Nanobody recognition of a staphylococcal DUF1054 protein

The target was a putative DUF1054-containing protein from Staphylococcus, possibly represented by a single domain, and the binder was a nanobody of 124 residues.

Target sequence: MLPHFQIGLFRDQLFVMFGIMHEGKNKKEKVKVFDKHFDQLTSLPNDYSVCLDHMKVEKPLIKDFNDEELHEAIDRVKHVKKGEFFISRTLAPSDQRLKSDKVFLQFVEETFDEFLKFYQ

Starting nanobody: QVQLVESGGGLVQAGGSLRLSCAASERDSYGRQMGWFRQAPGKEREFVAAIRRAIGRTDYADSVKGRFTISRDNNKNTISLQMNSLKPEDTAVYYCAASNSRDLTRNEKDFDHWGQGTQVTVSS

In silico complex, binder last:
Amino acid sequence: MLPHFQIGLFRDQLFVMFGIMHEGKNKKEKVKVFDKHFDQLTSLPNDYSVCLDHMKVEKPLIKDFNDEELHEAIDRVKHVKKGEFFISRTLAPSDQRLKSDKVFLQFVEETFDEFLKFYQ
Amino acid sequence: QVQLVESGGGLVQAGGSLRLSCAASERDSYGRQMGWFRQAPGKEREFVAAIRRAIGRTDYADSVKGRFTISRDNNKNTISLQMNSLKPEDTAVYYCAASNSRDLTRNEKDFDHWGQGTQVTVSS
Repeated sequence: MLPHFQIGLFRDQLFVMFGIMHEGKNKKEKVKVFDKHFDQLTSLPNDYSVCLDHMKVEKPLIKDFNDEELHEAIDRVKHVKKGEFFISRTLAPSDQRLKSDKVFLQFVEETFDEFLKFYQ
Repeated sequence: QVQLVESGGGLVQAGGSLRLSCAASERDSYGRQMGWFRQAPGKEREFVAAIRRAIGRTDYADSVKGRFTISRDNNKNTISLQMNSLKPEDTAVYYCAASNSRDLTRNEKDFDHWGQGTQVTVSS
């Protein structure tokens, strides 16, 4: 079963994210995709973030984690009832990619292509 | 140029409190970890406290543990140092610093960016 894909707006920021919600079925098993593909996770471009609570604005950049910290964040999903884990990209309201439908769709497609690598 | 700017220093009575702040000019300028060092006249600069930017894990020098609290606000690109129960021996110039070290470090050589410092003076 594929993890949760989402595009949305929160506090003026447009986000594209993909991951494991705390309400999701079999979240403990599904989050293992990030363990399996840990090297891909740490190799994502510098503008990719982690979201550990979809109700909060804070999305720390993946480049700012060390491996132990990132494993700990993934493991939290396995042991904490409200634990969740998403990878995400966010556009500020002023981002030029929002001014053209073609450019915006290309951004979304590139982001989803990166997300899909976790299931190959 | 990336800059770290400290504020909040000053003169305070022993037993009092101060809160230092450090602002980074850009997100990338304070790396994976930020912290505070201090230098009293005639002494070597010493580690005070540090915080990991991603998960907020902290480390404190033994001399300040329980009295000082480091915190971060990634949305504002700032860290703060709440200093309580101040003693005359806490008198020093306090420096904000940033490091891209993979792990928590107390070693000043691992910190790549430094503020100019802010004076804290604790009178008896």

Residues were numbered sequentially along each chain, without an antibody numbering scheme. The site on the target was largely acidic, combining helical Lys63, Asp64, Glu69 and Glu72 with loop residues Leu52, Glu58, Pro60, Phe65 and Asn66. All structures and binding effects described here were predicted by computation, and none was measured experimentally. Each candidate was built from and compared with the reference, the best design up to that point, initially the starting nanobody.

1. R57G/R102F was predicted to diminish binding greatly. In the reference, Arg57 in CDR2 formed a salt bridge with target Glu72, and the backbone of Arg102 in CDR3 hydrogen-bonded to target Asn66. Glycine could not supply that bridge, a plausible cost, but the candidate had no reliable pose and the mutations could not be judged separately.

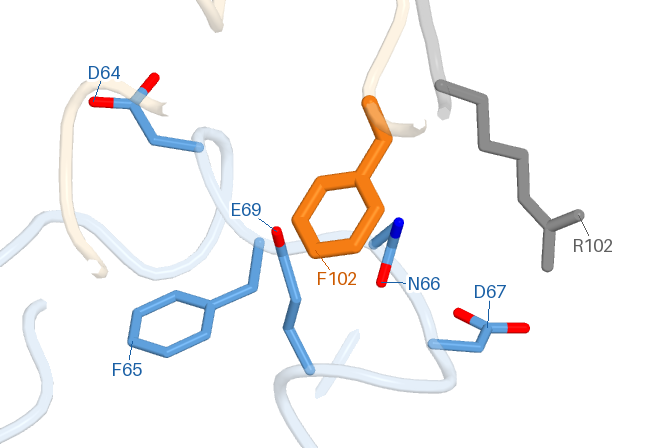
R102F on the reference pose near target Asp64, Phe65, Asn66 and Glu69, with the old side chain gray, the new one orange and target residues blue. Only one of the repeated predictions is pictured each time, with dashes for its possible hydrogen bonds; a bond that most other predictions lack is treated as absent in the text.

2. R53N/R57H was predicted to boost binding and became the reference. His57 replaced the salt bridge to target Glu72 with a hydrogen bond, while position 53 went from grazing target Asp64 to grazing Pro60. Binder Ile55 gained packing against Glu72, and binder Ala54 lost its packing against Asp64. A salt bridge at position 57 thus appeared dispensable, although neither mutation could be credited alone.

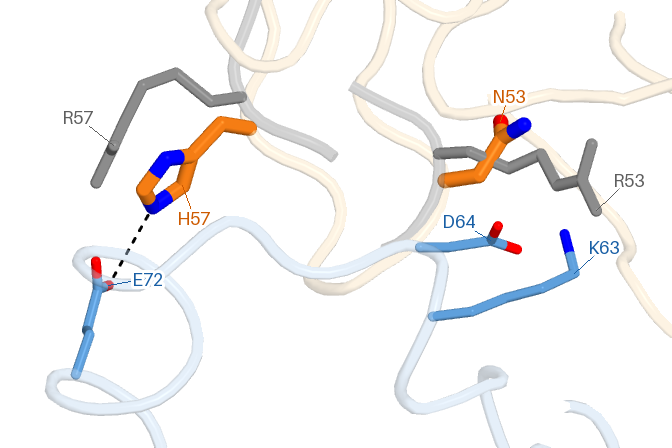
R53N/R57H with target Lys63, Asp64 and Glu72.

3. With R52N/A54N, predicted binding diminished sharply. Binder Arg52 had formed a salt bridge with target Glu69, and Ala54 had rested against target Phe65. No dependable pose emerged, perhaps because the asparagines removed a complementary charge and put a polar group beside an aromatic ring.

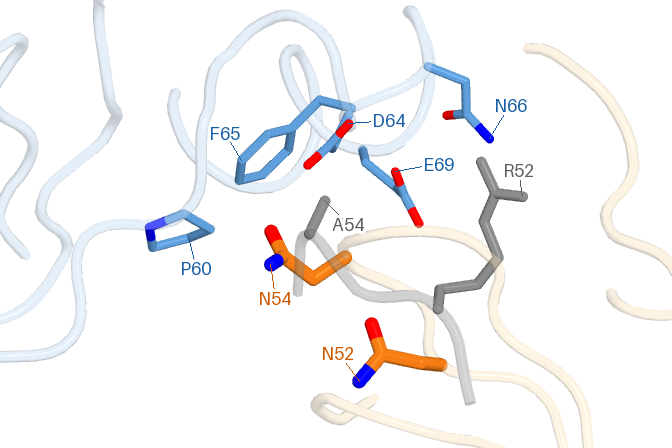
R52N/A54N with target Pro60, Asp64, Phe65, Asn66 and Glu69.

4. The CDR1 pair D28L/G31F was predicted to diminish binding. Asp28 had lightly brushed target Leu61 and Lys63, and Gly31 had brushed Asp64, but neither hydrophobic replacement found a steady partner. Binder Arg102 gained packing against target Asn66, while framework Arg72 lost its salt bridge to target Glu58, which may have contributed to the decline.

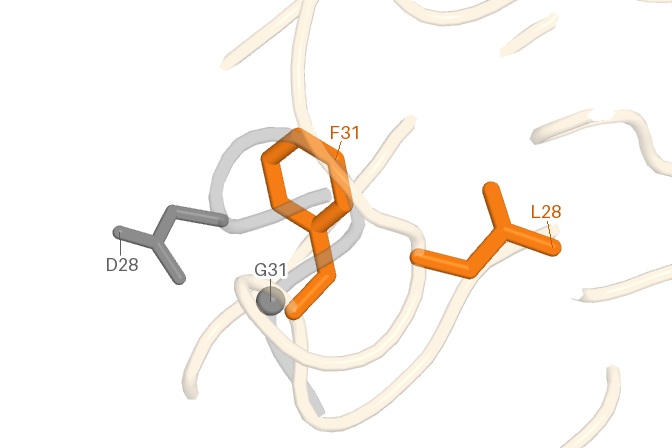
D28L/G31F, with the reference laid onto the new pose and no target residue close enough to draw.

5. I55F/R102T also diminished predicted binding. Phe55 kept the isoleucine's packing against target Phe65, Glu69 and Glu72 and extended it to target Leu52 and Ala73, while Thr102 preserved the backbone hydrogen bond to target Asn66. Binder Arg52 and Ala54 both gained contact with target Asp64. These broader contacts did not explain the loss.

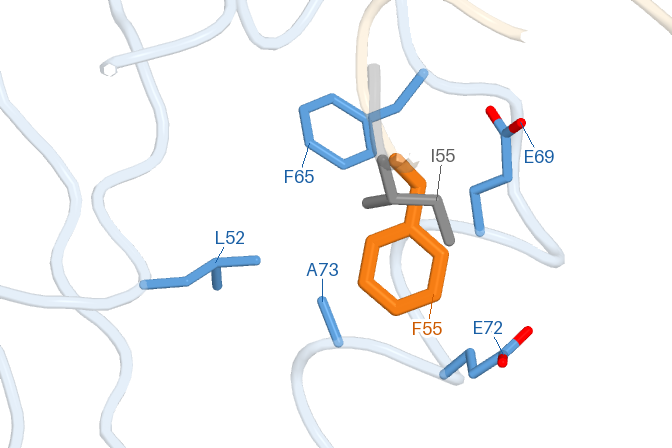
I55F with target Leu52, Phe65, Glu69, Glu72 and Ala73.

6. R52Y/A54F was predicted to diminish binding severely, and the candidate could not be placed with confidence. Tyrosine lacked the charge that had paired binder Arg52 with target Glu69, and phenylalanine may have been too bulky where alanine had met target Phe65.

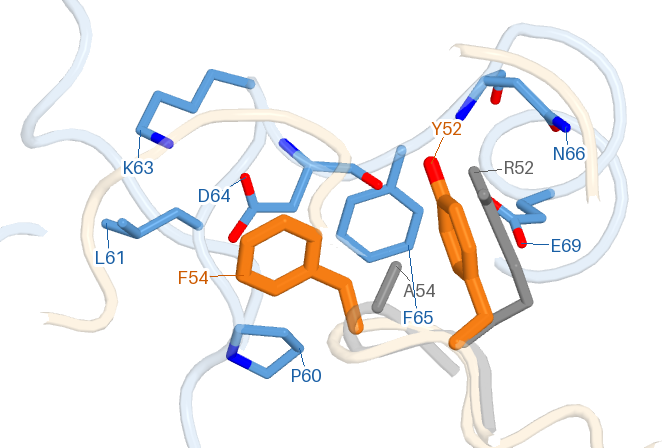
R52Y/A54F on the reference pose, among target residues including Asp64, Phe65 and Glu69.

7. For R32L/I55H, binding was predicted to diminish greatly. Binder Arg32 had hydrogen-bonded to the backbone of target Lys63 and lain against Asp64. A leucine side chain could not donate that bond, and histidine brought polarity to the spot where Ile55 had packed against target Phe65. Either change might account for the absence of a reliable pose.

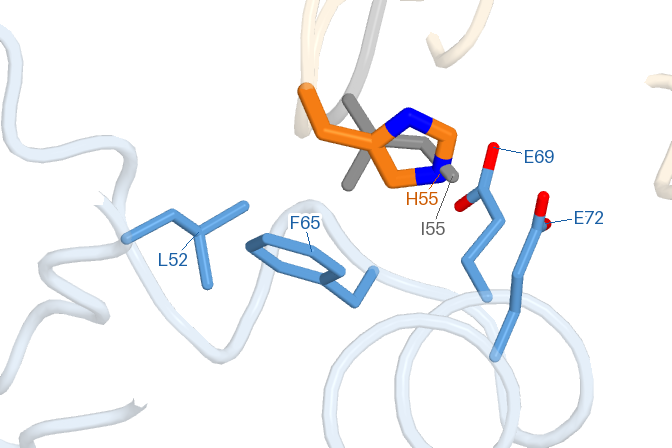
I55H with target Leu52, Phe65, Glu69 and Glu72.

8. R52H/I55K strongly diminished predicted binding and left the pose uncertain. Histidine, shorter and mostly neutral, was probably a poor substitute in the salt bridge to target Glu69. Lysine at the hydrophobic position 55 offered no rescue, despite the target glutamates nearby.

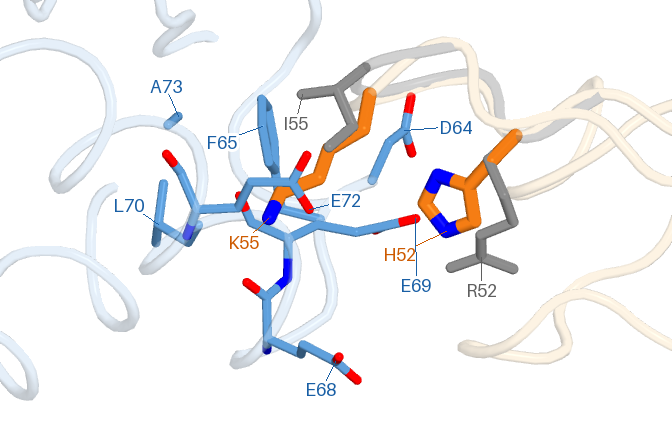
R52H/I55K on the reference pose, among target residues including Phe65, Glu69 and Glu72.

9. A54S/I55E was likewise predicted to diminish binding sharply. Both original side chains had made nonpolar contact with target Phe65, and no trustworthy pose remained once they were polar. Glu55 may also have been repelled by target Glu69 and Glu72.

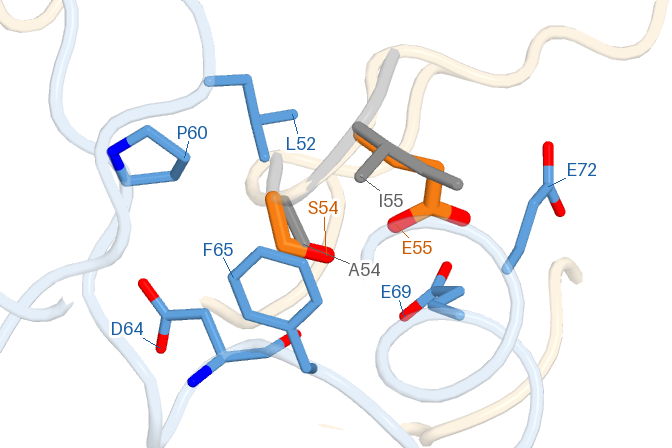
A54S/I55E on the reference pose, with target Leu52, Pro60, Asp64, Phe65, Glu69 and Glu72.

10. G31L/I55V was predicted to diminish binding. Gly31 had only skimmed target Asp64, whereas Ile55 had packed against target Phe65, Glu69 and Glu72. Valine may have been too short to fill that space, but an unreliable pose and the accompanying mutation left this uncertain.

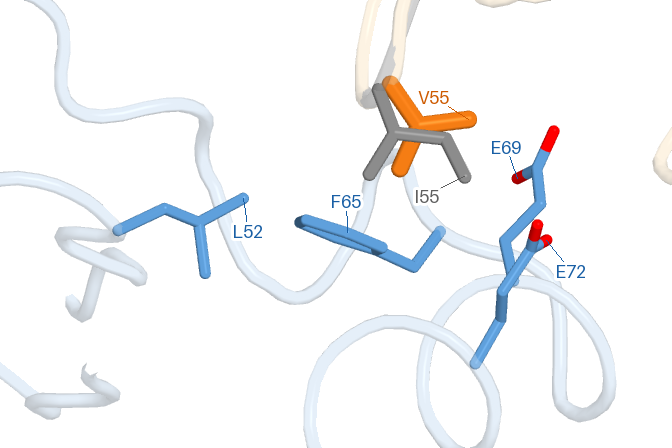
I55V with target Leu52, Phe65, Glu69 and Glu72.

11. Predicted binding was greatly diminished by R52D/I55V, which yielded no convincing pose. Aspartate placed a negative charge where binder Arg52 had paired with target Glu69. Since the preceding candidate also carried Val55 and suffered less, charge reversal was a likely source of the additional loss.

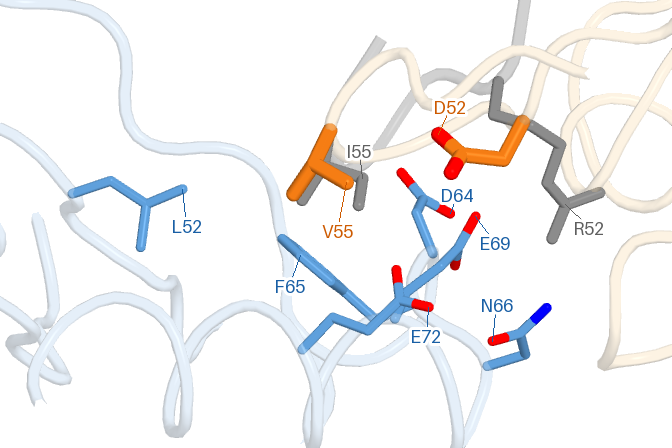
R52D/I55V with target Leu52, Asp64, Phe65, Asn66, Glu69 and Glu72.

12. G31Y/I55L boosted predicted binding and was carried forward as the reference. Tyr31, like glycine, only skimmed target Asp64, and Leu55 retained the packing against target Phe65, Glu69 and Glu72. The pose shifted, however: binder Arg52 gained a hydrogen bond to the Asp64 backbone and Arg102 packed against target Asn66, while framework Arg72 and Asn74 released target Glu58. Leucine's different branching may have suited this seating, although its effect was not isolated from that of tyrosine. The result also suggested that losing Glu58 was not enough to explain candidate 4.

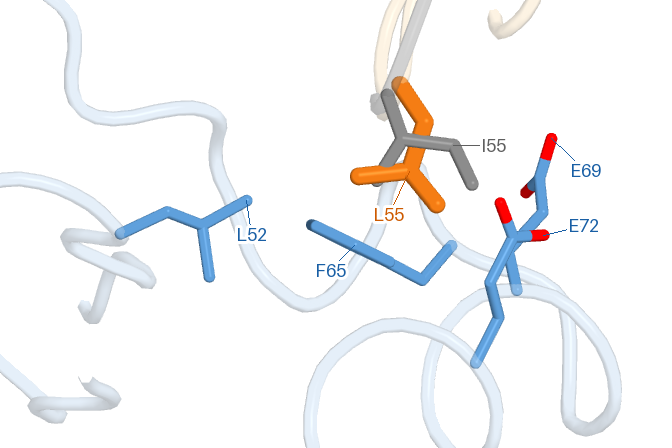
I55L with target Leu52, Phe65, Glu69 and Glu72.

13. Y30L/A54V left predicted binding essentially unchanged, and the reference was retained. Leu30 gave up the tyrosine's packing against target Lys63, whereas Val54 reached beyond target Phe65 to Pro60, Asp64 and Glu69. The gain and loss may have cancelled, or both may have mattered little.

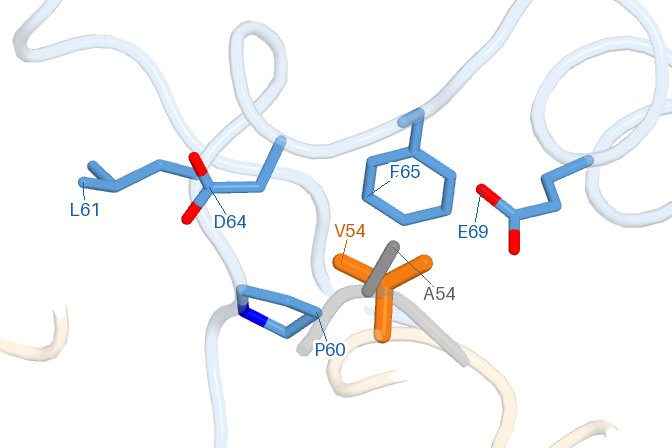
A54V with target Pro60, Leu61, Asp64, Phe65 and Glu69.

14. S29N/R52V was predicted to diminish binding severely, with no dependable pose. Ser29 had scarcely reached target Lys63, but Arg52 had engaged both target Glu69 and the Asp64 backbone. Valine could reproduce neither interaction, making it the more probable cause.

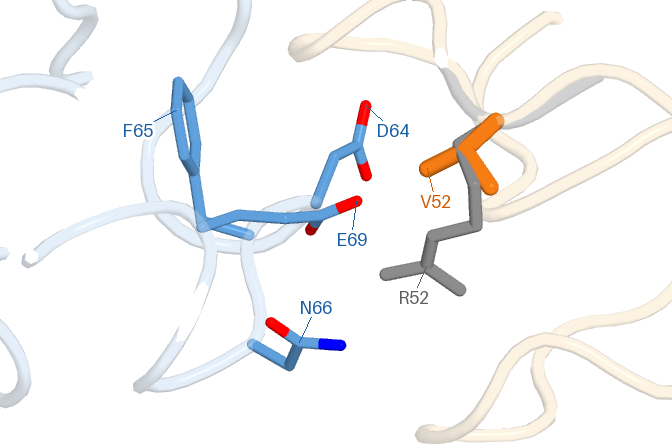
R52V on the reference pose, with target Asp64, Phe65, Asn66 and Glu69.

15. A boost in binding was predicted for S29G/D112E, which became the reference. Gly29 remained in marginal contact with target Lys63, as serine had been, and CDR3 position 112 had no steady target partner before or after. The contacts offered no explanation, though an indirect effect on loop conformation was possible.

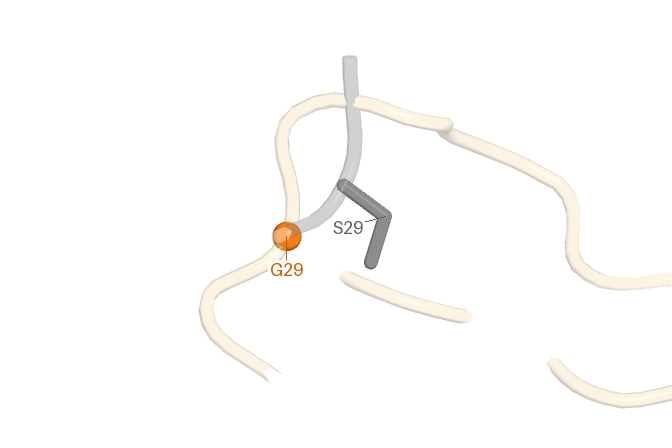
S29G, with no target residue close enough to draw.

16. Y30V/A54G greatly diminished predicted binding. In the reference, Ala54 packed against target Asp64 and Phe65, whereas glycine merely grazed these residues and Pro60. Val30 lost the tyrosine's faint contact with target Lys63, although the backbone of binder Gly29 gained a hydrogen bond to that residue. Because Tyr30 had been replaced without net cost in candidate 13, removal of the alanine methyl group seemed the likelier cause.

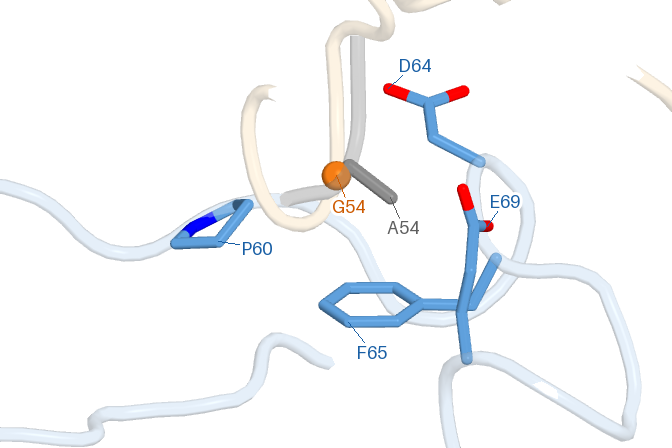
A54G with target Pro60, Asp64, Phe65 and Glu69.

17. R102K/F111Y made no appreciable difference to predicted binding and was not adopted. Lys102 kept the backbone hydrogen bond to target Asn66 but lost the arginine's packing there, suggesting that this packing mattered little. Neither aromatic residue at binder position 111 steadily contacted the target.

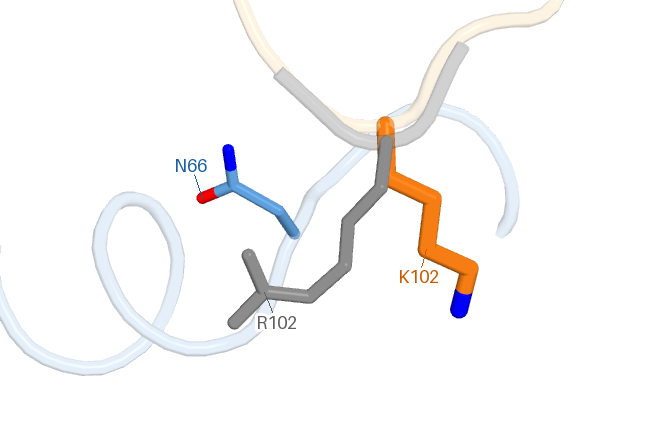
R102K with target Asn66.

The best design overall was candidate 15, carrying S29G/G31Y/R53N/I55L/R57H/D112E. It was predicted to bind far better than the starting nanobody, and its interface was modelled with moderate confidence.

Final nanobody: QVQLVESGGGLVQAGGSLRLSCAASERDGYYRQMGWFRQAPGKEREFVAAIRNALGHTDYADSVKGRFTISRDNNKNTISLQMNSLKPEDTAVYYCAASNSRDLTRNEKDFEHWGQGTQVTVSS

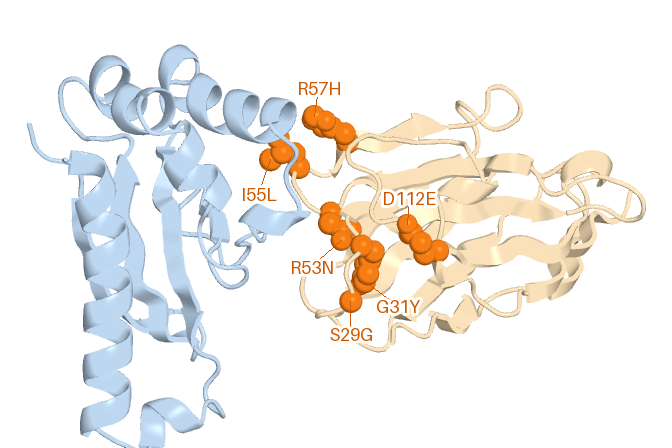
The final complex, with the target pale blue, the binder pale orange and side chains that differ from the start shown as orange spheres.

Taken together, the predictions favored a binder whose CDR2 covered target Phe65 with nonpolar side chains and offered polar partners to the surrounding acids. Arginine was preferred at binder position 52, where it engaged target Glu69 and the Asp64 backbone; every candidate lacking it fared far worse, although each carried a second mutation. Position 54 suited a small hydrophobic residue, alanine or possibly valine, and position 55 suited leucine or isoleucine. Alongside these, binder Asn53 packed against target Asp64 and His57 hydrogen-bonded to target Glu72. On the flanks, binder Arg32 held the backbone of target Lys63, while binder Asp103 and the backbone of residue 102 hydrogen-bonded to target Asn66.

The predictions argued against removing or reversing the charge at binder position 52, against glycine, polar or aromatic residues at 54, and against charged, aromatic or shorter side chains at 55. More tentatively, they disfavored side chains unable to hydrogen-bond at 32 and 57. Framework contact with target Glu58 appeared dispensable, and a wider spread of contacts did not by itself improve predicted binding.